Client: What are we starting from?

Consultant: The target is an OmpR/PhoB-type domain-containing protein from Thauera, possibly just one domain of it.

Target sequence: MSFHLDLNTSTLSSSDGRNLKLPCEEALLLGQLARAPHTEFSSLALVAIVAPLGEDPELSRMHAHLYRLRQKLVALDRRMVIAPGQRLTYFYAGPAIHVTASCVGT

Starting binder: MKKKKKKKALKEIKKSEKRGKKLEKKAKKASEEIRGRIAKRLKVIKSGYKEVKEIDDDFSEEDEKLMKHYVLHAKDAVSFIEQLVKLSQ

The predicted pose of the binder on its target:
Amino acid sequence: MSFHLDLNTSTLSSSDGRNLKLPCEEALLLGQLARAPHTEFSSLALVAIVAPLGEDPELSRMHAHLYRLRQKLVALDRRMVIAPGQRLTYFYAGPAIHVTASCVGT
Amino acid sequence: MKKKKKKKALKEIKKSEKRGKKLEKKAKKASEEIRGRIAKRLKVIKSGYKEVKEIDDDFSEEDEKLMKHYVLHAKDAVSFIEQLVKLSQ
């Protein structure tokens, strides 16, 4: 089973044909975490990822996005997990997700 | 005021720890892998409690934000334990 996240369309797809459209904030969070699986990212770093678009840097909003994202990932494949680490961190600990984004912006 | 805020944060994290322990009991018959992952998340909550307790009672604004991060992080660990319990059914 292979997984692909397209940040241009915010779409997470699996090799068995399932597609899941994610809100922008969820796609950005997953993209960050999945590019470096098992690497711990601080809660502050994750807030910064979602805050520039929403103009509200509140930590509870980032946690709501993570919760919703986590529910959708488990529904797709129970091995797709975002785990909290010991020092206010989170990391992706699931099957590889190939992340693509258009860098052709000018 | 500061002492009361620190005590409140510790109380919130302790509530999360107690909730997590109750959830762990519900998963007693779960696989060793699932029980192990739950135990690791309980360690995360306990570690956060220790970190907040070690913050000076005369804490800065930055320390106050850190305490809020630990409170929410502990709640997220409980949410993760809830997911593991559901998988164990």

The binder is an 89-residue helical minibinder, and the model cannot settle on how it sits against the target. All structures here are computed, and the outcomes are predictions drawn from them, not measurements.

Client: Round 1 changes the binder's R to K at position 41, Y to A at 70 and A to Y at 77. What happens?

Consultant: Position 41 is in the second helix, the others in the third, and none has a known partner. The predicted effect is negative. The binder remains unplaced, so contacts cannot say why.

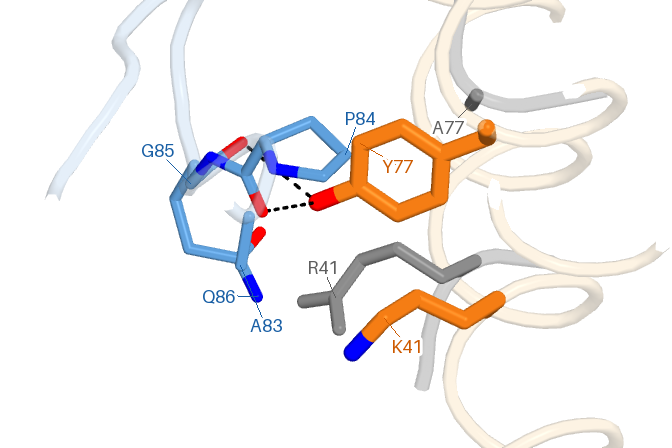
Binder changes A77Y and R41K near target A83, P84, G85 and Q86, with old side chains gray, new ones orange and target residues blue. Each close-up shows one of several predicted models, with close polar atoms joined by dashes; the text follows the consensus of the predictions, so the two can differ.

Client: Round 2 returns to the start, with L to I at position 72 and H to R at 73?

Consultant: These third-helix neighbors have no established contacts either. The variant is less likely to bind, by the model, and again has no dependable placement.

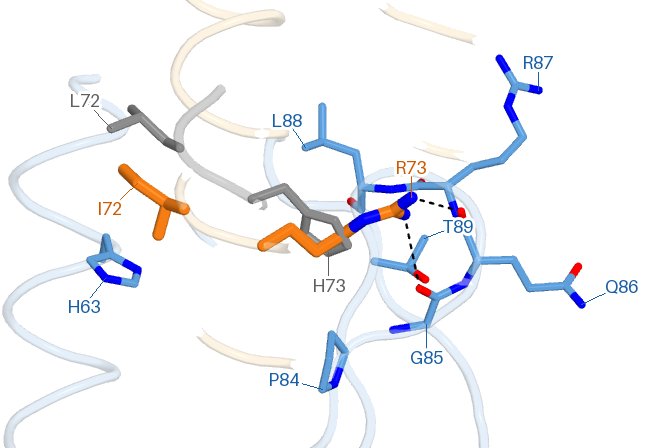
Binder changes H73R and L72I with target H63 and P84 through T89.

Client: Round 3: R to K at position 37, F to L at 80 and Q to R at 83?

Consultant: Position 37 is in the second helix, the others in the third, all without defined partners. The predicted effect is neutral and the placement stays uncertain, so we keep the starting design.

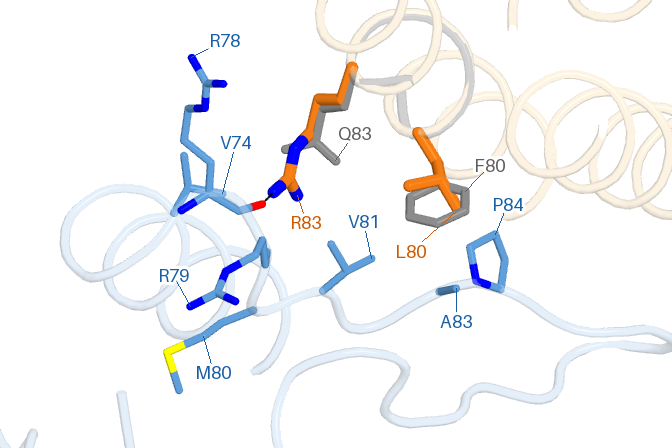
Binder changes F80L and Q83R near target V74, R78 and V81, with the old binder overlaid on the new pose.

Client: Round 4: D to N at position 76 and S to D at 79?

Consultant: Neither third-helix residue has an identifiable partner. Expected affinity is about the same. Contacts do emerge: binder N76 lies against target H63 and Y90 and hydrogen-bonds to target R70, while binder D79 meets target Y67. They bring no predicted advantage, so the changes are dropped.

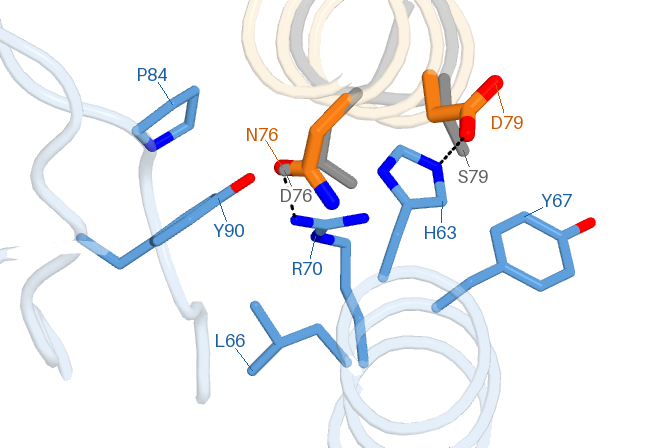
Binder changes D76N and S79D with target H63, Y67, R70 and Y90.

Client: Round 5: R to Q at position 41, L to T at 72 and H to N at 73?

Consultant: The originals have no reliable contacts. This set of neutral polar replacements is expected to reduce affinity. With no settled complex, the cause is unclear.

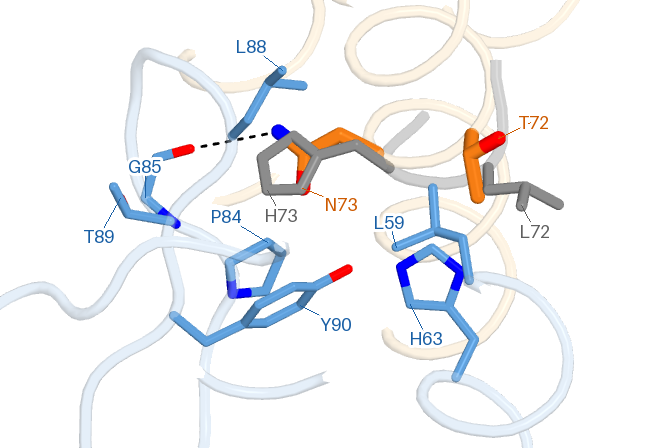
Binder changes H73N and L72T near target L59, H63, L88 and Y90.

Client: Round 6: L to R at position 72 and F to L at 80?

Consultant: Both originals are hydrophobic, with partners unknown. By the model, binding becomes less likely, and the binder is still unplaced. L80 also appeared in neutral round 3, which casts suspicion on the arginine without isolating it.

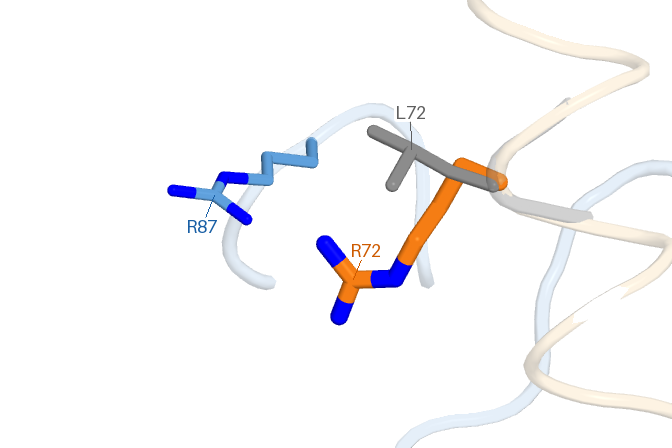
Binder change L72R near target R87, with the old binder overlaid on the new pose.

Client: Round 7: H to Q at position 69 and D to F at 76?

Consultant: Both lie in the third helix, without established contacts. The predicted effect is strongly positive, and this becomes the running best. The binder now has a defined position. Its Q69 rests against target L59 and L88. Its F76 nestles among target L66, Y67, R70, I82, A83, P84 and Y90, with backbone hydrogen bonding to Y67 and R70. A ring probably suits this largely hydrophobic pocket better than a charged aspartate, though the two changes share the credit.

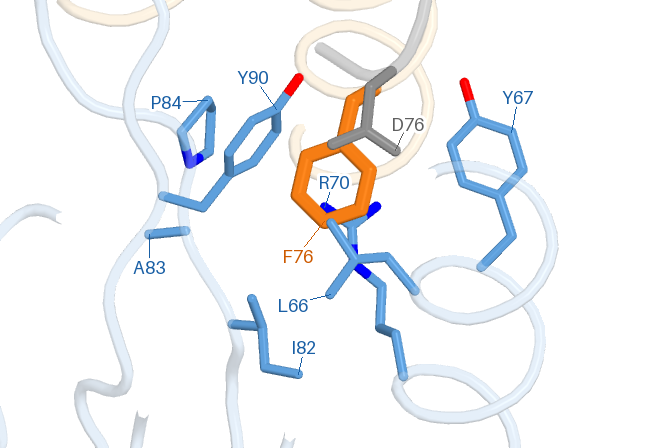
Binder change D76F with target L66, Y67, R70, I82, A83, P84 and Y90.

Client: Round 8 builds on that, with R to Y at position 41 and H to M at 73?

Consultant: Binder R41 touches target P84 and hydrogen-bonds to its backbone. Binder H73 lies against target P84, L88 and Y90, hydrogen-bonding to the backbone of G85 and T89. The variant is far less likely to bind, by the model, and its placement becomes uncertain. Disturbing two holds on the same stretch of target may be too much.

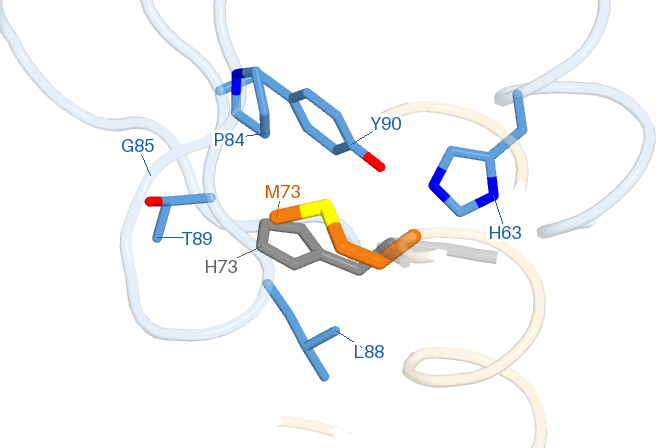
Binder change H73M with target P84, G85, L88, T89 and Y90.

Client: Round 9: F to W at position 80 and L to H at 87?

Consultant: Binder F80 covers target V81, A83 and P84, and binder L87, farther along the helix, touches target R78. The pair is expected to reduce affinity. W80 finds the same partners, while H87 meets target V74 instead. The larger ring apparently adds little, and losing the leucine's packing may hurt.

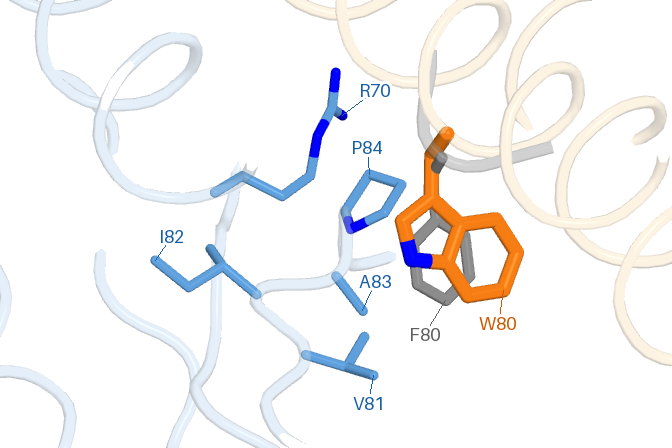
Binder change F80W with target V81, A83 and P84.

Client: Round 10: K to L at position 75, F to L at 76 and A to M at 77?

Consultant: Binder K75 makes a backbone hydrogen bond with target Y67, F76 fills the pocket, and A77 touches target P84. The predicted effect is strongly negative, and the binder loses its defined position. Leucine may underfill the pocket, or methionine may crowd the proline.

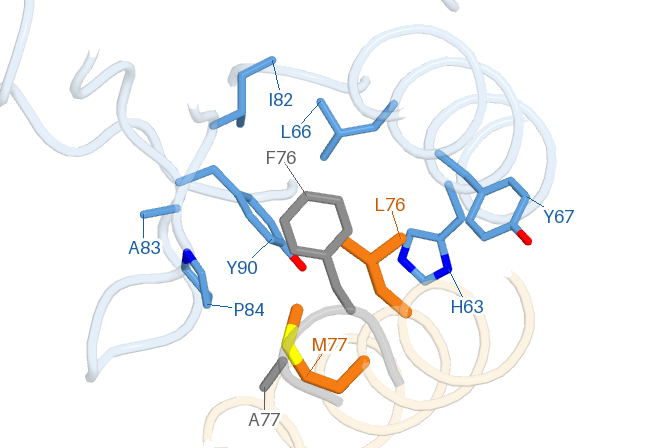
Binder changes F76L and A77M with target L66, Y67, P84 and Y90.

Client: Round 11: R to K at position 41 and Q to L at 69?

Consultant: Binder R41 holds target P84, and binder Q69 touches target L59 and L88. Binding is about as likely as before, by the model, so the running best stands. K41 preserves the packing and hydrogen bond. L69 keeps its partners and adds target S43, and binder L72 reaches target S60. Both changed positions seem to have some latitude.

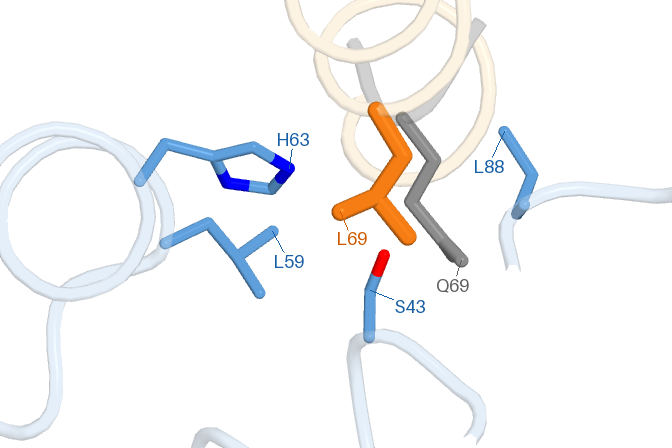
Binder change Q69L with target S43, L59, H63 and L88.

Client: Round 12: F to W at position 76, S to T at 79 and F to L at 80?

Consultant: Binder F76 occupies the pocket, S79 hydrogen-bonds to target R70, and F80 covers target V81, A83 and P84. These changes are expected to reduce affinity sharply, and no reliable placement survives. Tryptophan may be too bulky for the pocket, but either accompanying change could contribute.

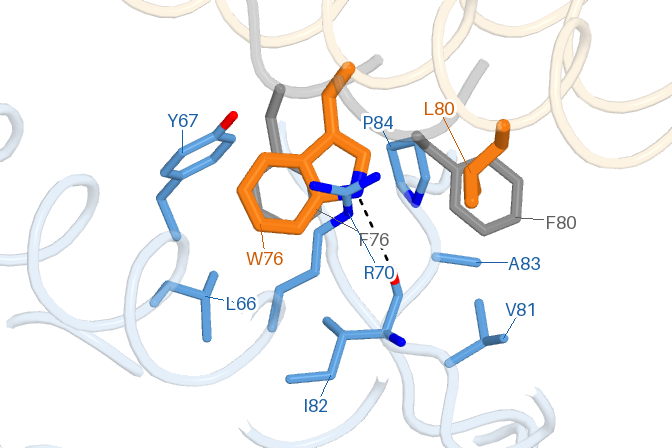
Binder changes F76W and F80L with target Y67, R70, V81 and P84.

Client: Round 13: R to F at position 37 and Y to K at 70?

Consultant: Binder R37 only grazes target V81, while binder Y70 leans on target L88. The predicted effect is negative. F37 finds no lasting partner, and K70 still touches L88. Lysine may cover that leucine less well than a ring, and its charge may sit poorly near target R87.

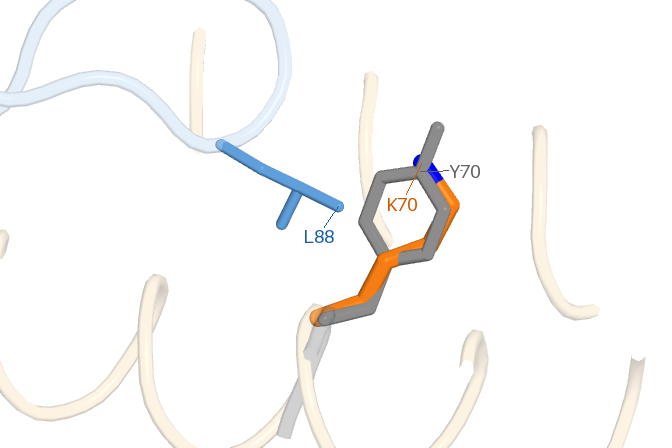
Binder change Y70K with target L88.

Client: Round 14: F to M at position 80 and Q to P at 83?

Consultant: Binder F80 lies over target V81, A83 and P84, and binder Q83 meets target R70 and V74. By the model, binding is much less likely, with no trustworthy placement. Proline lacks the backbone NH that a helix needs, so it may distort the binding helix. Losing the ring could also matter.

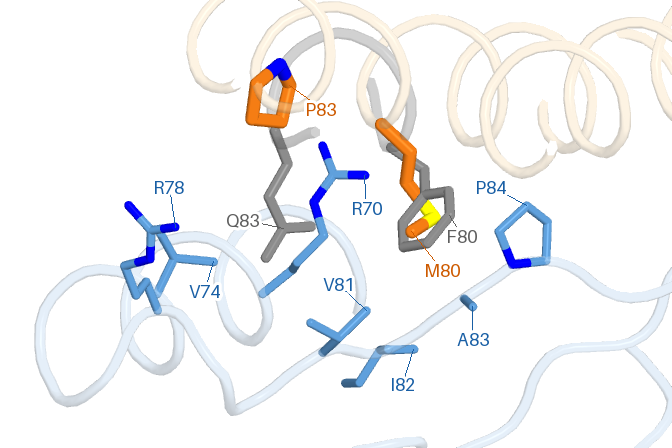
Binder changes F80M and Q83P with target R70, V74, V81 and P84.

Client: Round 15: L to Y at position 72 and Q to M at 83?

Consultant: Binder L72 touches target L59 and H63, while binder Q83 meets target R70 and V74. The pair is expected to enhance affinity and becomes the running best. Y72 keeps the leucine's partners and adds target S60, M83 shifts to target V81, and binder Q69 gains target S43. Broader coverage of the target helix and a nonpolar partner for the valine could both help.

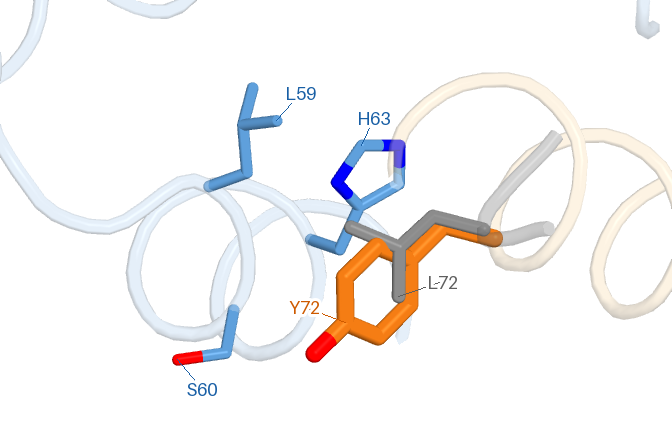
Binder change L72Y with target L59, S60 and H63.

Client: Round 16: K to L at position 65, H to F at 73 and F to Y at 80?

Consultant: Binder K65 brushes target D56 and L59. Binder H73 now touches target L88 and Y90 and hydrogen-bonds to the T89 backbone, while binder F80 covers target V81, A83 and P84. The predicted effect is positive, and all three changes join the running best.

L65 meets target L44, F73 lies against target P84, R87, L88 and Y90, and Y80 retains target A83 and P84. Binder Y70 also gains a hydrogen bond to target R87. Better nonpolar packing plausibly outweighs the histidine's lost bond, though no single change can claim the gain.

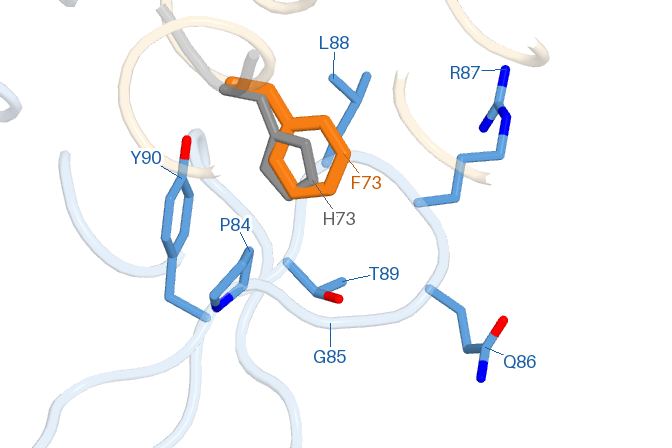
Binder change H73F with target P84, R87, L88, T89 and Y90.

Client: Round 17: M to I at position 67 and S to G at 79?

Consultant: Binder M67 has no persistent target contact, and binder S79 hydrogen-bonds to target R70. Expected affinity is essentially unchanged, so neither change is kept. I67 also stays off the target, and G79 merely skims R70, suggesting that the serine's bond is dispensable.

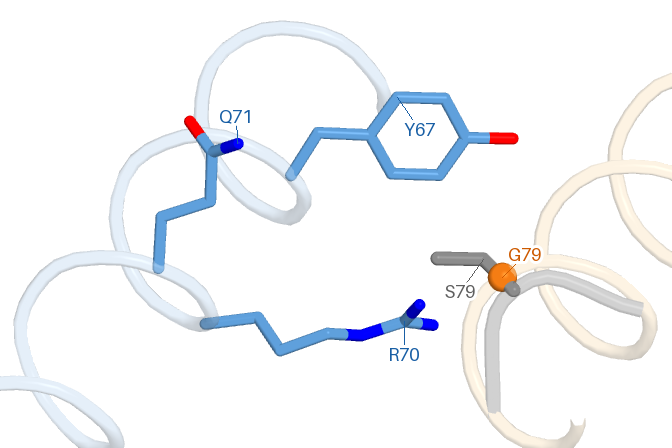
Binder change S79G with target Y67, R70 and Q71.

Client: Round 18: K to R at position 11, V to L at 44 and Y to F at 80?

Consultant: Binder K11, in the first helix, is off the interface. Binder V44, in the second, touches target Q86, and binder Y80 covers target A83 and P84. This variant is less likely to bind, by the model. The changed residues' contacts stay the same, but binder Q69 loses target S43 and binder F76 loses target A83. The helix may have shifted, though which change is responsible is unclear.

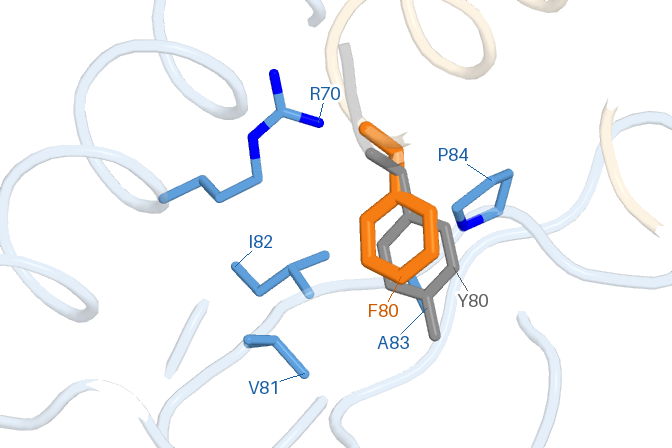
Binder change Y80F with target V81, A83 and P84.

Client: Round 19: Y to F at position 70 and F to L at 76?

Consultant: Binder Y70 touches target L88 and hydrogen-bonds to target R87, while binder F76 fills the pocket. The predicted effect is strongly negative. F70 keeps L88 but lacks the hydroxyl for that bond. L76 reaches only target Y67 and Y90, and binder Q69 loses target S43. As in round 10, an underfilled pocket is a likely cause, though the lost bond may contribute.

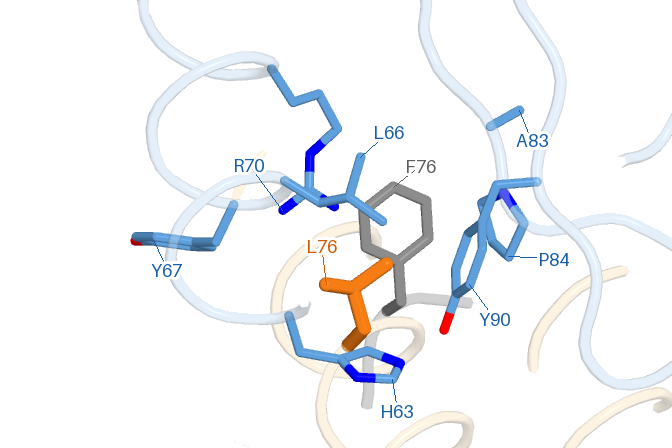
Binder change F76L with target L66, Y67, R70, P84 and Y90.

Client: Which design comes out best overall?

Consultant: The one from round 16, which combines the changes of rounds 7, 15 and 16. By the model, it is far more likely to bind than the start, and its interface is confidently placed.

Final binder: MKKKKKKKALKEIKKSEKRGKKLEKKAKKASEEIRGRIAKRLKVIKSGYKEVKEIDDDFSEEDELLMKQYVYFAKFAVSYIEMLVKLSQ

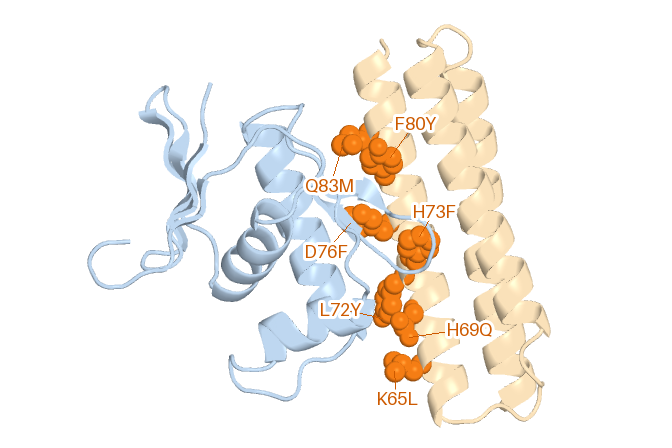
The whole final complex, with the target pale blue, the binder pale orange and side chains that differ from the start as orange spheres.

Client: So what does this target want from a binder?

Consultant: The predictions favor a helix presenting aromatic and nonpolar side chains, centered on F76 in the pocket lined by target L66, Y67, R70, I82, A83, P84 and Y90. Around it, they favor binder Y72 against target L59, S60 and H63, F73 against target L88 and Y90, and Y80 over target A83 and P84. Binder Y70 offers a ring to target L88 and a hydroxyl to target R87.

Toward the ends, binder L65, M83 and L87 supply nonpolar packing against target L44, V81 and R78 respectively. From the second helix, R or K at binder position 41 can hydrogen-bond to the target P84 backbone. Binder position 69 appears to accept Q or L, and 79 tolerates glycine.

The predictions disfavor variants with leucine or tryptophan at binder position 76, proline within the binding helix, or no ring at 70 or 73. Because changes always came in groups, these preferences for individual positions remain inferences.